# Designing a minibinder for a Sphingomonas DUF3052 protein

The binder covers a mixed surface on the DUF3052 domain-containing protein from Sphingomonas sp. AX6: loops bearing small polar and hydrophobic residues, a short strand, and helices carrying several arginines. It is a 79-residue minibinder that meets this surface with two helices. All structures and outcomes here are computed from models of the interface, and none is measured.

Target sequence: MARMTIGNETNETATALGLMRGVRLWLRNAPEALRNAIDPEAIGAELLASPSTGMEVAVIVIDDEARLDRDLQALSGLMQPSGHVWLLWEGDALSADMLADRVQSDGFIPGDVHRIAERWNGLKLDAAPAQ

Starting binder sequence: SQEERKRIVEEAQVKIRQILVEEFSKENEKILAILKEAGRKLGETPAEVYKAQDKIDDKQLDIIEGVLKGVRKVFLGEN

Backbone model:
């Protein structure tokens, strides 16, 4: 049976993060291991150099929280309404509850914590409604 | 009132941040193209190229926040 060979590859990490062909993605502070696990070129994501209007997904790796508010505030007004943000961190140094509280003050709606690529804790954020 | 002044300034800050982020974004696409070419010539991995872009983004965002703090200092007297 002939199969139409269409589109880009998929993988568990990209799928868990909501990434697919054509998604406008910003990766912030992503180490090589995460970048390889996502494999943006293979899945055909549109990888942005920095935040821009119409972006759909941001994946922000937190190794300290000093810049979290700054990074989230940079996304304000740029994300597509259906877009989302992933905060990723390793180990137990950061509390998911603390992060959830903090992001609400930045105008985001925290979801549940997930395990990403075996190595990262992931907190998904949706944009709060404008107003 | 002082609360109304804060609200007005904060609304301006949102607009200014958006403008500055977008202006840097336009330049960052050009910068990234230059970094990719340099990385290719040096035999660097894509990860190292994007690490360099991350450092540039970090400094640019700090500059933006510095500008916004300056606006608050002028209009609200904050430090």

Each candidate makes one edit to the working design, the best binder so far, which is initially the starting sequence.

## 1. Glutamate in place of Pro46

With glutamate in place of Pro46, the predicted verdict is a large loss. The proline, in the binder's second helix, only grazes the target's Arg35. Glutamate could in principle pair with that arginine, but the candidate has no reliable pose. So light a contact does not explain the result, though proline's rigidity may matter.

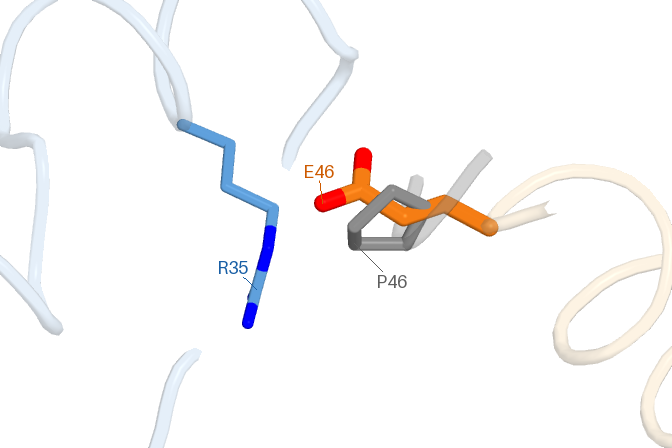
Glutamate (new, orange) in place of Pro46 (old, gray), overlaid on the earlier pose near the target's Arg35 (blue). The close-ups each come from a single predicted structure, whose polar contacts are dashed; the text follows the consensus of the predictions, so the two can differ.

## 2. Isoleucine in place of Glu22

With isoleucine in place of Glu22, modelled binding is much weaker than in the working design. From the first helix, the glutamate rests against the target's Ser52, Thr53 and Leu78 and hydrogen-bonds to both the side chain and backbone of Thr53. Isoleucine cannot make those bonds, which may be why no dependable complex emerges.

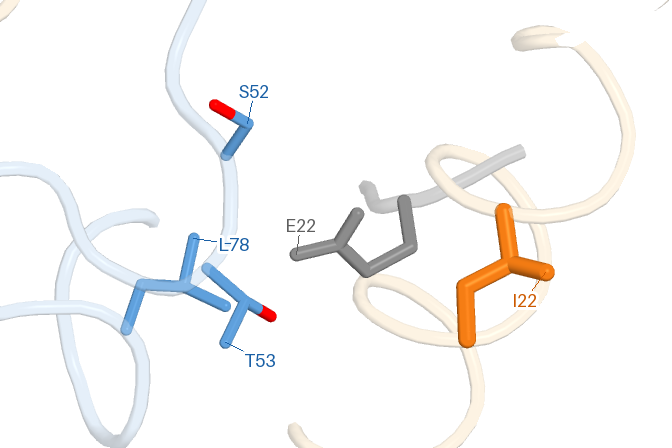
Isoleucine in place of Glu22, overlaid on the earlier pose beside the target's Ser52, Thr53 and Leu78.

## 3. Phenylalanine in place of Asn28

The candidate with phenylalanine in place of Asn28 is expected to bind far less avidly. The first-helix asparagine lies against the target's Ser50 and hydrogen-bonds to it. The candidate's placement is uncertain, but a bulky ring with no polar group is plausibly a poor partner for that serine.

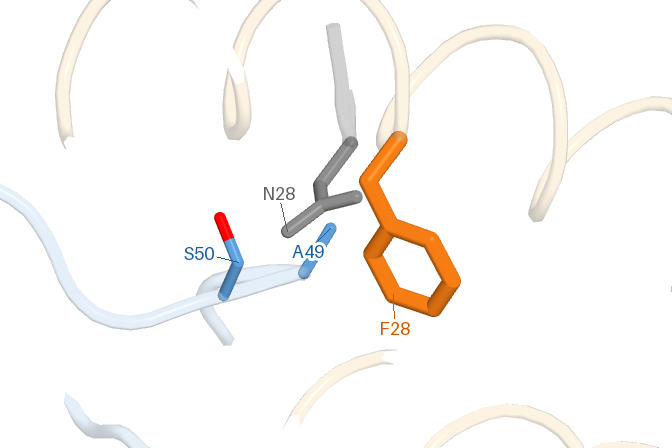
Phenylalanine in place of Asn28, with the target's Ala49 and Ser50.

## 4. Glutamine in place of Glu29

For glutamine in place of Glu29, the computed effect on binding is about flat. The first-helix glutamate hydrogen-bonds to the backbone of the target's Ala49, whereas glutamine only brushes that residue. Neither the bond nor the charge appears essential. The working design keeps Glu29.

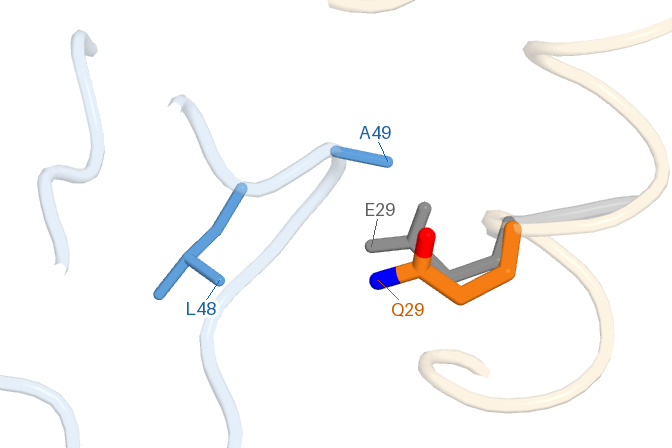
Glutamine in place of Glu29, with the target's Leu48 and Ala49.

## 5. Leucine in place of Ser25

Leucine in place of Ser25 is predicted to bring a large loss. The serine, in the first helix, hydrogen-bonds to the backbone of the target's Pro51. The candidate yields no trustworthy pose, perhaps because leucine's side chain cannot hydrogen-bond to this loop.

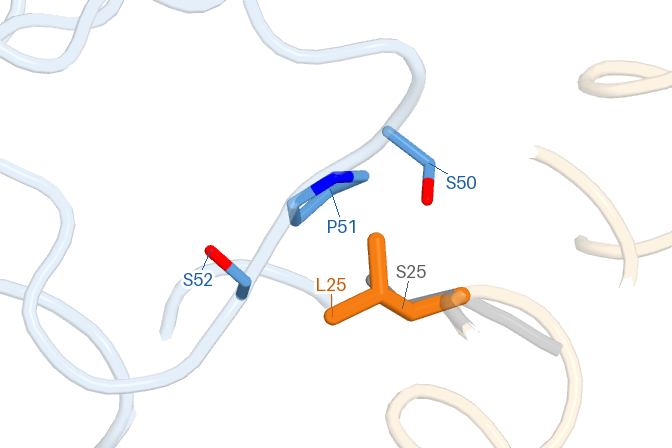
Leucine in place of Ser25, with the target's Ser50, Pro51 and Ser52.

## 6. Proline in place of Glu22

With proline in place of Glu22, the predicted hold on the target is far weaker, and the binding arrangement is unresolved. Like isoleucine, proline cannot replace the glutamate's hydrogen bonds to the target's Thr53, a likely common cause. It may also distort the first helix.

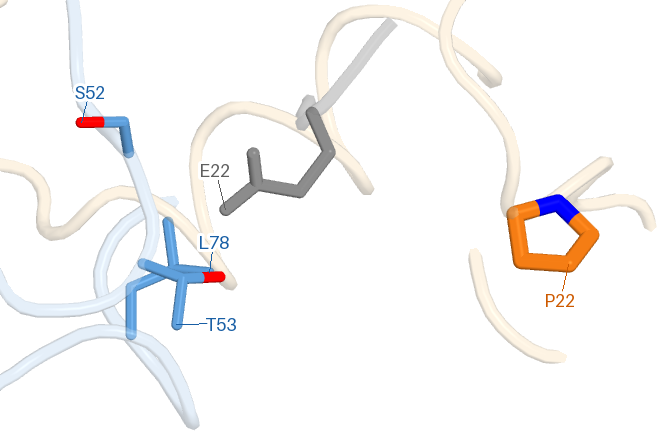
Proline in place of Glu22, overlaid on the earlier pose beside the target's Ser52, Thr53 and Leu78.

## 7. Lysine in place of Glu65

The candidate with lysine in place of Glu65 is expected to bind much less tightly. The second-helix glutamate lies against the target's positively charged Arg70, and the candidate has no convincing pose. Losing an acid beside that arginine probably hurts, and lysine may add repulsion.

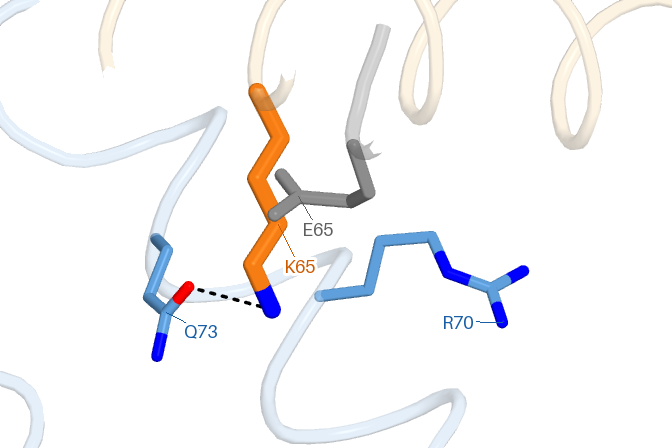
Lysine in place of Glu65, with the target's Arg70 and Gln73.

## 8. Asparagine in place of Tyr50

For asparagine in place of Tyr50, the computed outcome is strongly negative for binding. The second-helix tyrosine packs against the target's Arg35 and Leu47, while the shorter asparagine reaches only Arg35. Elsewhere, binder Ser25 gains a hydrogen bond to target Ser50, and binder Glu29 loses its bond to the backbone of target Ala49. The ring's reach and nonpolar surface seem to matter.

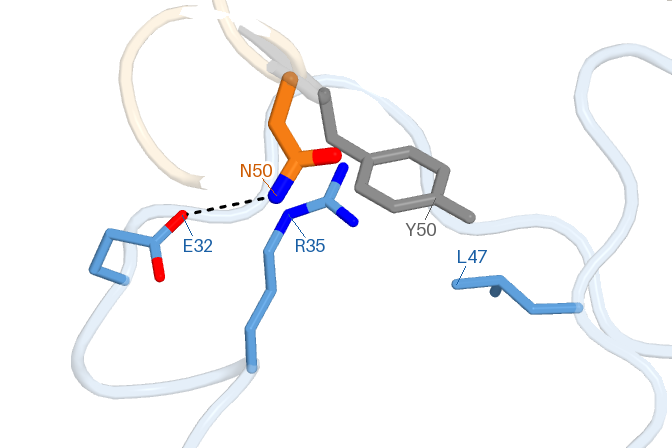
Asparagine in place of Tyr50, with the target's Glu32, Arg35 and Leu47.

## 9. Asparagine in place of Val21

With asparagine in place of Val21, the modelled verdict is a heavy loss. The first-helix valine sits against the target's Pro51 and Ala74, whereas asparagine merely skims Pro51 and Leu78. The binder shifts, and target Arg70 loses both its hydrogen bond to the backbone of binder Asp58 and its packing with binder Glu65. A polar amide probably suits this hydrophobic patch poorly.

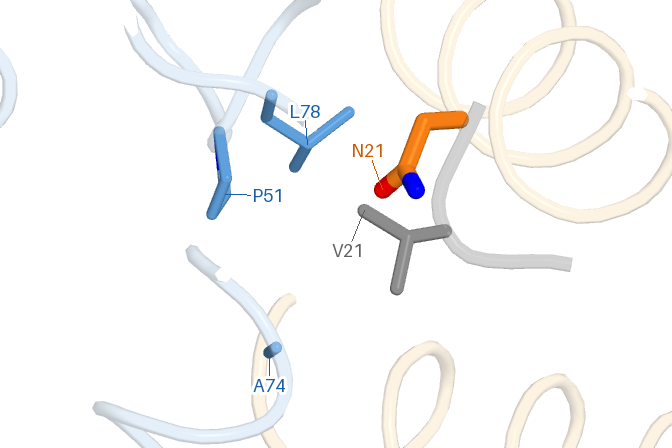
Asparagine in place of Val21, with the target's Pro51, Ala74 and Leu78.

## 10. Tyrosine in place of Gln53

With tyrosine in place of Gln53, computed binding is much weaker than in the working design. The second-helix glutamine makes only glancing contact with the target's Ala49, and the candidate cannot be placed reliably. The contacts leave the size of this loss unexplained.

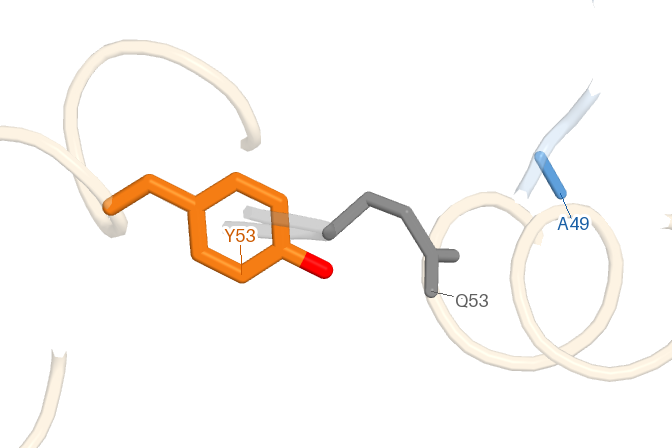
Tyrosine in place of Gln53, overlaid on the earlier pose beside the target's Ala49.

## 11. Isoleucine in place of Glu65

The candidate with isoleucine in place of Glu65 is predicted to bind far less avidly, and its pose is uncertain. Isoleucine is neutral, so charge repulsion cannot explain both edits at this position. Both remove the acid next to the target's Arg70, which is the likelier shared cause.

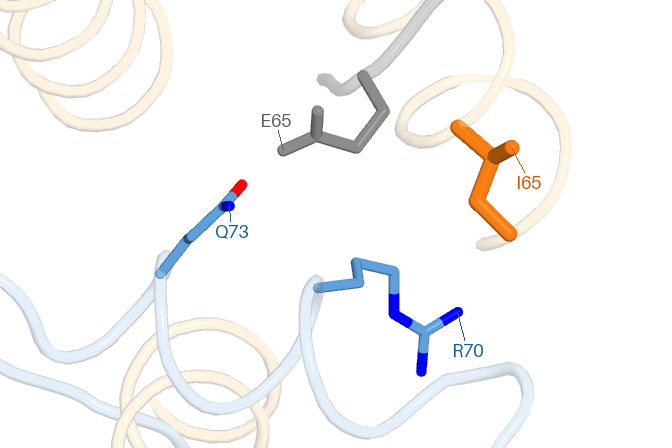
Isoleucine in place of Glu65, overlaid on the earlier pose beside the target's Arg70 and Gln73.

## 12. Lysine in place of Leu61

For lysine in place of Leu61, the computed effect on binding is sharply negative. The second-helix leucine packs against the target's Arg70. No dependable pose emerges, possibly because lysine trades a hydrophobic surface for a positive charge in an arginine-rich area.

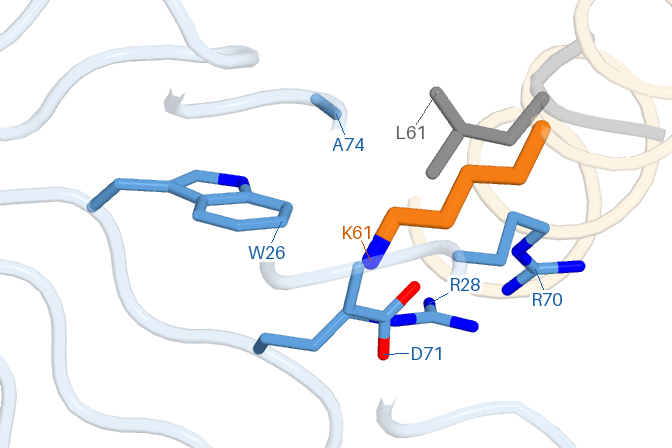
Lysine in place of Leu61, overlaid on the earlier pose among the target's Trp26, Arg28, Arg70, Asp71 and Ala74.

## 13. Histidine in place of Ser25

With histidine in place of Ser25, the predicted verdict is a large gain. Where serine bonds to the backbone of the target's Pro51, histidine packs against Leu48, Pro51 and Ser52 and hydrogen-bonds to Ser52 and the Ser50 backbone. Binder Val21 also gains packing with target Leu78, and binder Glu22 a hydrogen bond to target Ser52. Given leucine's result, the benefit probably comes from combining a larger surface with polar atoms. This candidate becomes the working design.

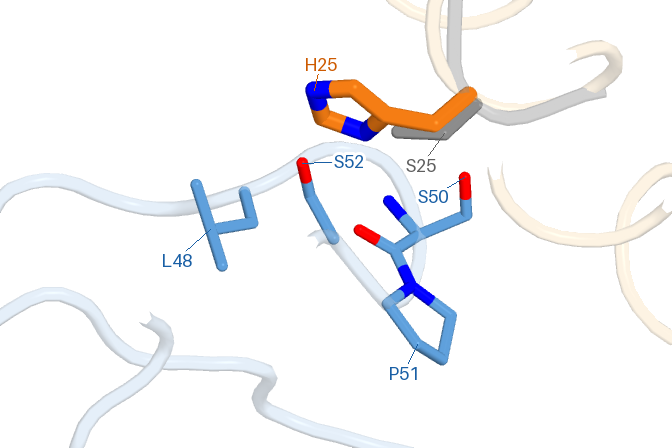
Histidine in place of Ser25, with the target's Leu48, Ser50, Pro51 and Ser52.

## 14. Glutamate in place of Asp54

With glutamate in place of Asp54, modelled binding is weaker than in the working design. Both acids, in the second helix, form a salt bridge with the target's Arg28 and a hydrogen bond to its Asn29 backbone. Glutamate adds packing on Arg28, but this position's backbone hydrogen bond to that arginine disappears.

Binder His25 and Asp57 gain contacts with target Ser50. However, His25 loses its packing on target Leu48 and Pro51, and binder Tyr50 its packing on target Arg35. The longer side chain may disturb the overall fit, and Asp54 stays.

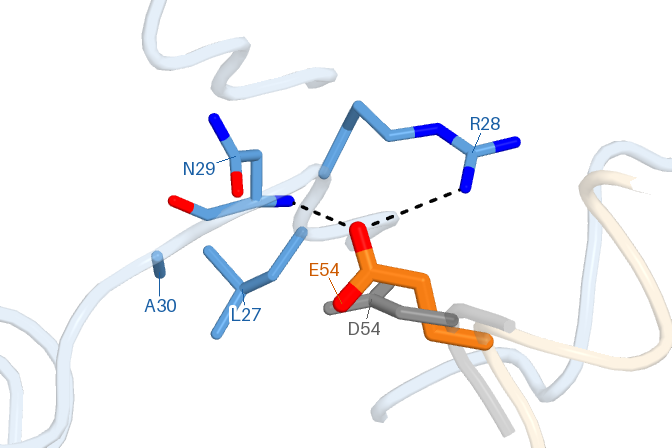
Glutamate in place of Asp54, with the target's Leu27, Arg28, Asn29 and Ala30.

## 15. Glutamine in place of Glu29

Now alongside His25, glutamine in place of Glu29 is expected to bind about as well as the working design. The hydrogen bond to the target's Ala49 backbone again gives way to a faint touch. Binder His25 gains a hydrogen bond to target Ser50, while binder Asp57 gains one to target Trp26 and packs on Ser50. His25 loses packing on target Leu48 and Pro51, as does binder Ala47 on target Glu32. These shifts seem to balance, and Glu29 is retained.

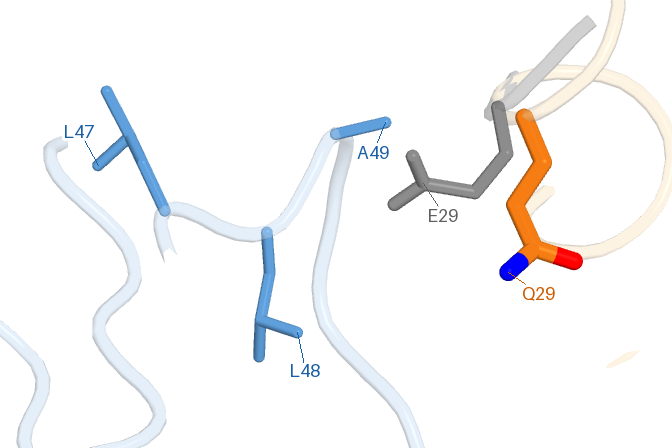
Glutamine in place of Glu29, with the target's Leu47, Leu48 and Ala49.

## 16. Methionine in place of Gln53

For methionine in place of Gln53, the computed outcome is strongly negative, with no credible pose. In the working design, the glutamine now packs against the target's Ala49. Methionine and tyrosine both lack its amide, which may matter, though the contacts do not show why.

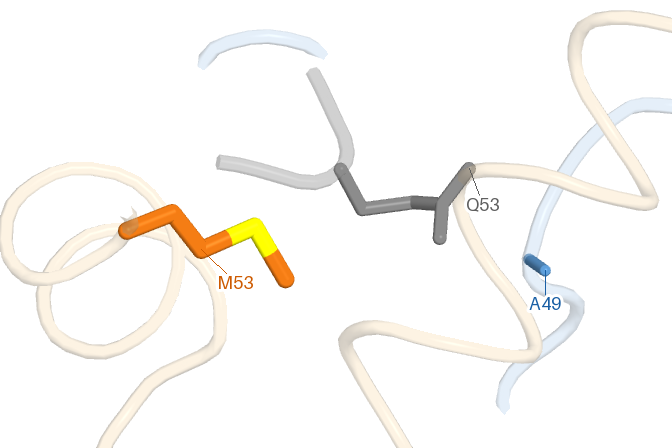
Methionine in place of Gln53, overlaid on the earlier pose beside the target's Ala49.

## 17. Phenylalanine in place of Asp57

With phenylalanine in place of Asp57, the predicted verdict is a gain. The second-helix aspartate lies in only loose contact with the target's Trp26, Arg28, Ala49 and Ser50, whereas phenylalanine packs against Trp26, Ser50 and Pro51. Binder Asp58 loses its salt bridge and backbone hydrogen bond to target Arg70, but seating a ring against tryptophan and proline apparently outweighs this. The edit is carried forward.

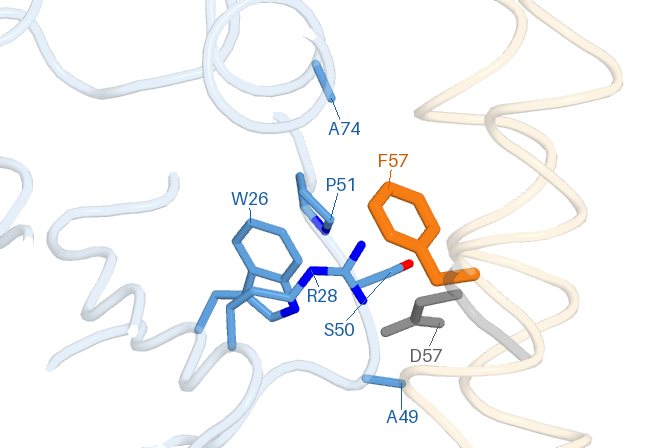
Phenylalanine in place of Asp57, with the target's Trp26, Arg28, Ala49, Ser50, Pro51 and Ala74.

## The final design

The best design overall carries histidine in place of Ser25 and phenylalanine in place of Asp57. It is predicted to bind far better than the starting design, and its interface is modelled with confidence.

Final binder sequence: SQEERKRIVEEAQVKIRQILVEEFHKENEKILAILKEAGRKLGETPAEVYKAQDKIFDKQLDIIEGVLKGVRKVFLGEN

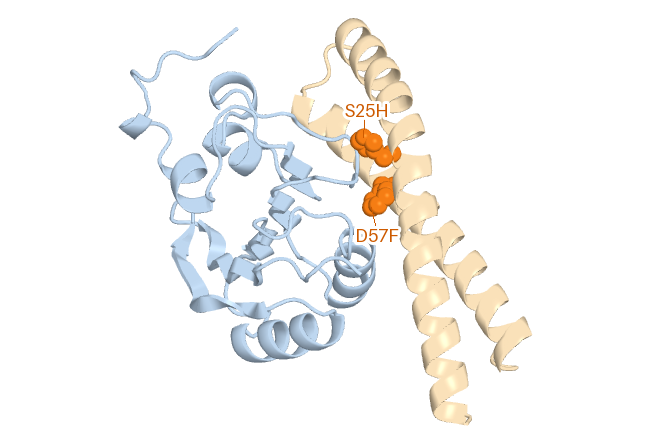
The whole final complex, with the target in pale blue, the binder in pale orange and the changed side chains as orange spheres.

## What this target wants from a binder

The predictions favor close coverage of the target's Leu47–Thr53 loop. Binder His25 supplies both packing and hydrogen bonds there, supported by polar Glu22 and Asn28. Nonpolar replacements fare badly at all three positions.

They also favor hydrophobic packing from binder Val21 on target Pro51, Ala74 and Leu78, from binder Tyr50 on target Arg35 and Leu47, and from binder Phe57 on target Trp26 and Pro51. Asparagine is a poor substitute at positions 21 and 50.

Facing the target's arginines, the models favor acids: binder Asp54, rather than the longer glutamate, at Arg28, and binder Glu65 at Arg70, flanked by hydrophobic Leu61. Binder Asp58 and Asp62 add salt bridges but are untested by edits. Lysine at positions 61 and 65 is best avoided.

Binder position 29 tolerates glutamate or glutamine. The predictions favor leaving the binder's Pro46 and Gln53 alone, since every replacement tried is costly despite their modest contacts.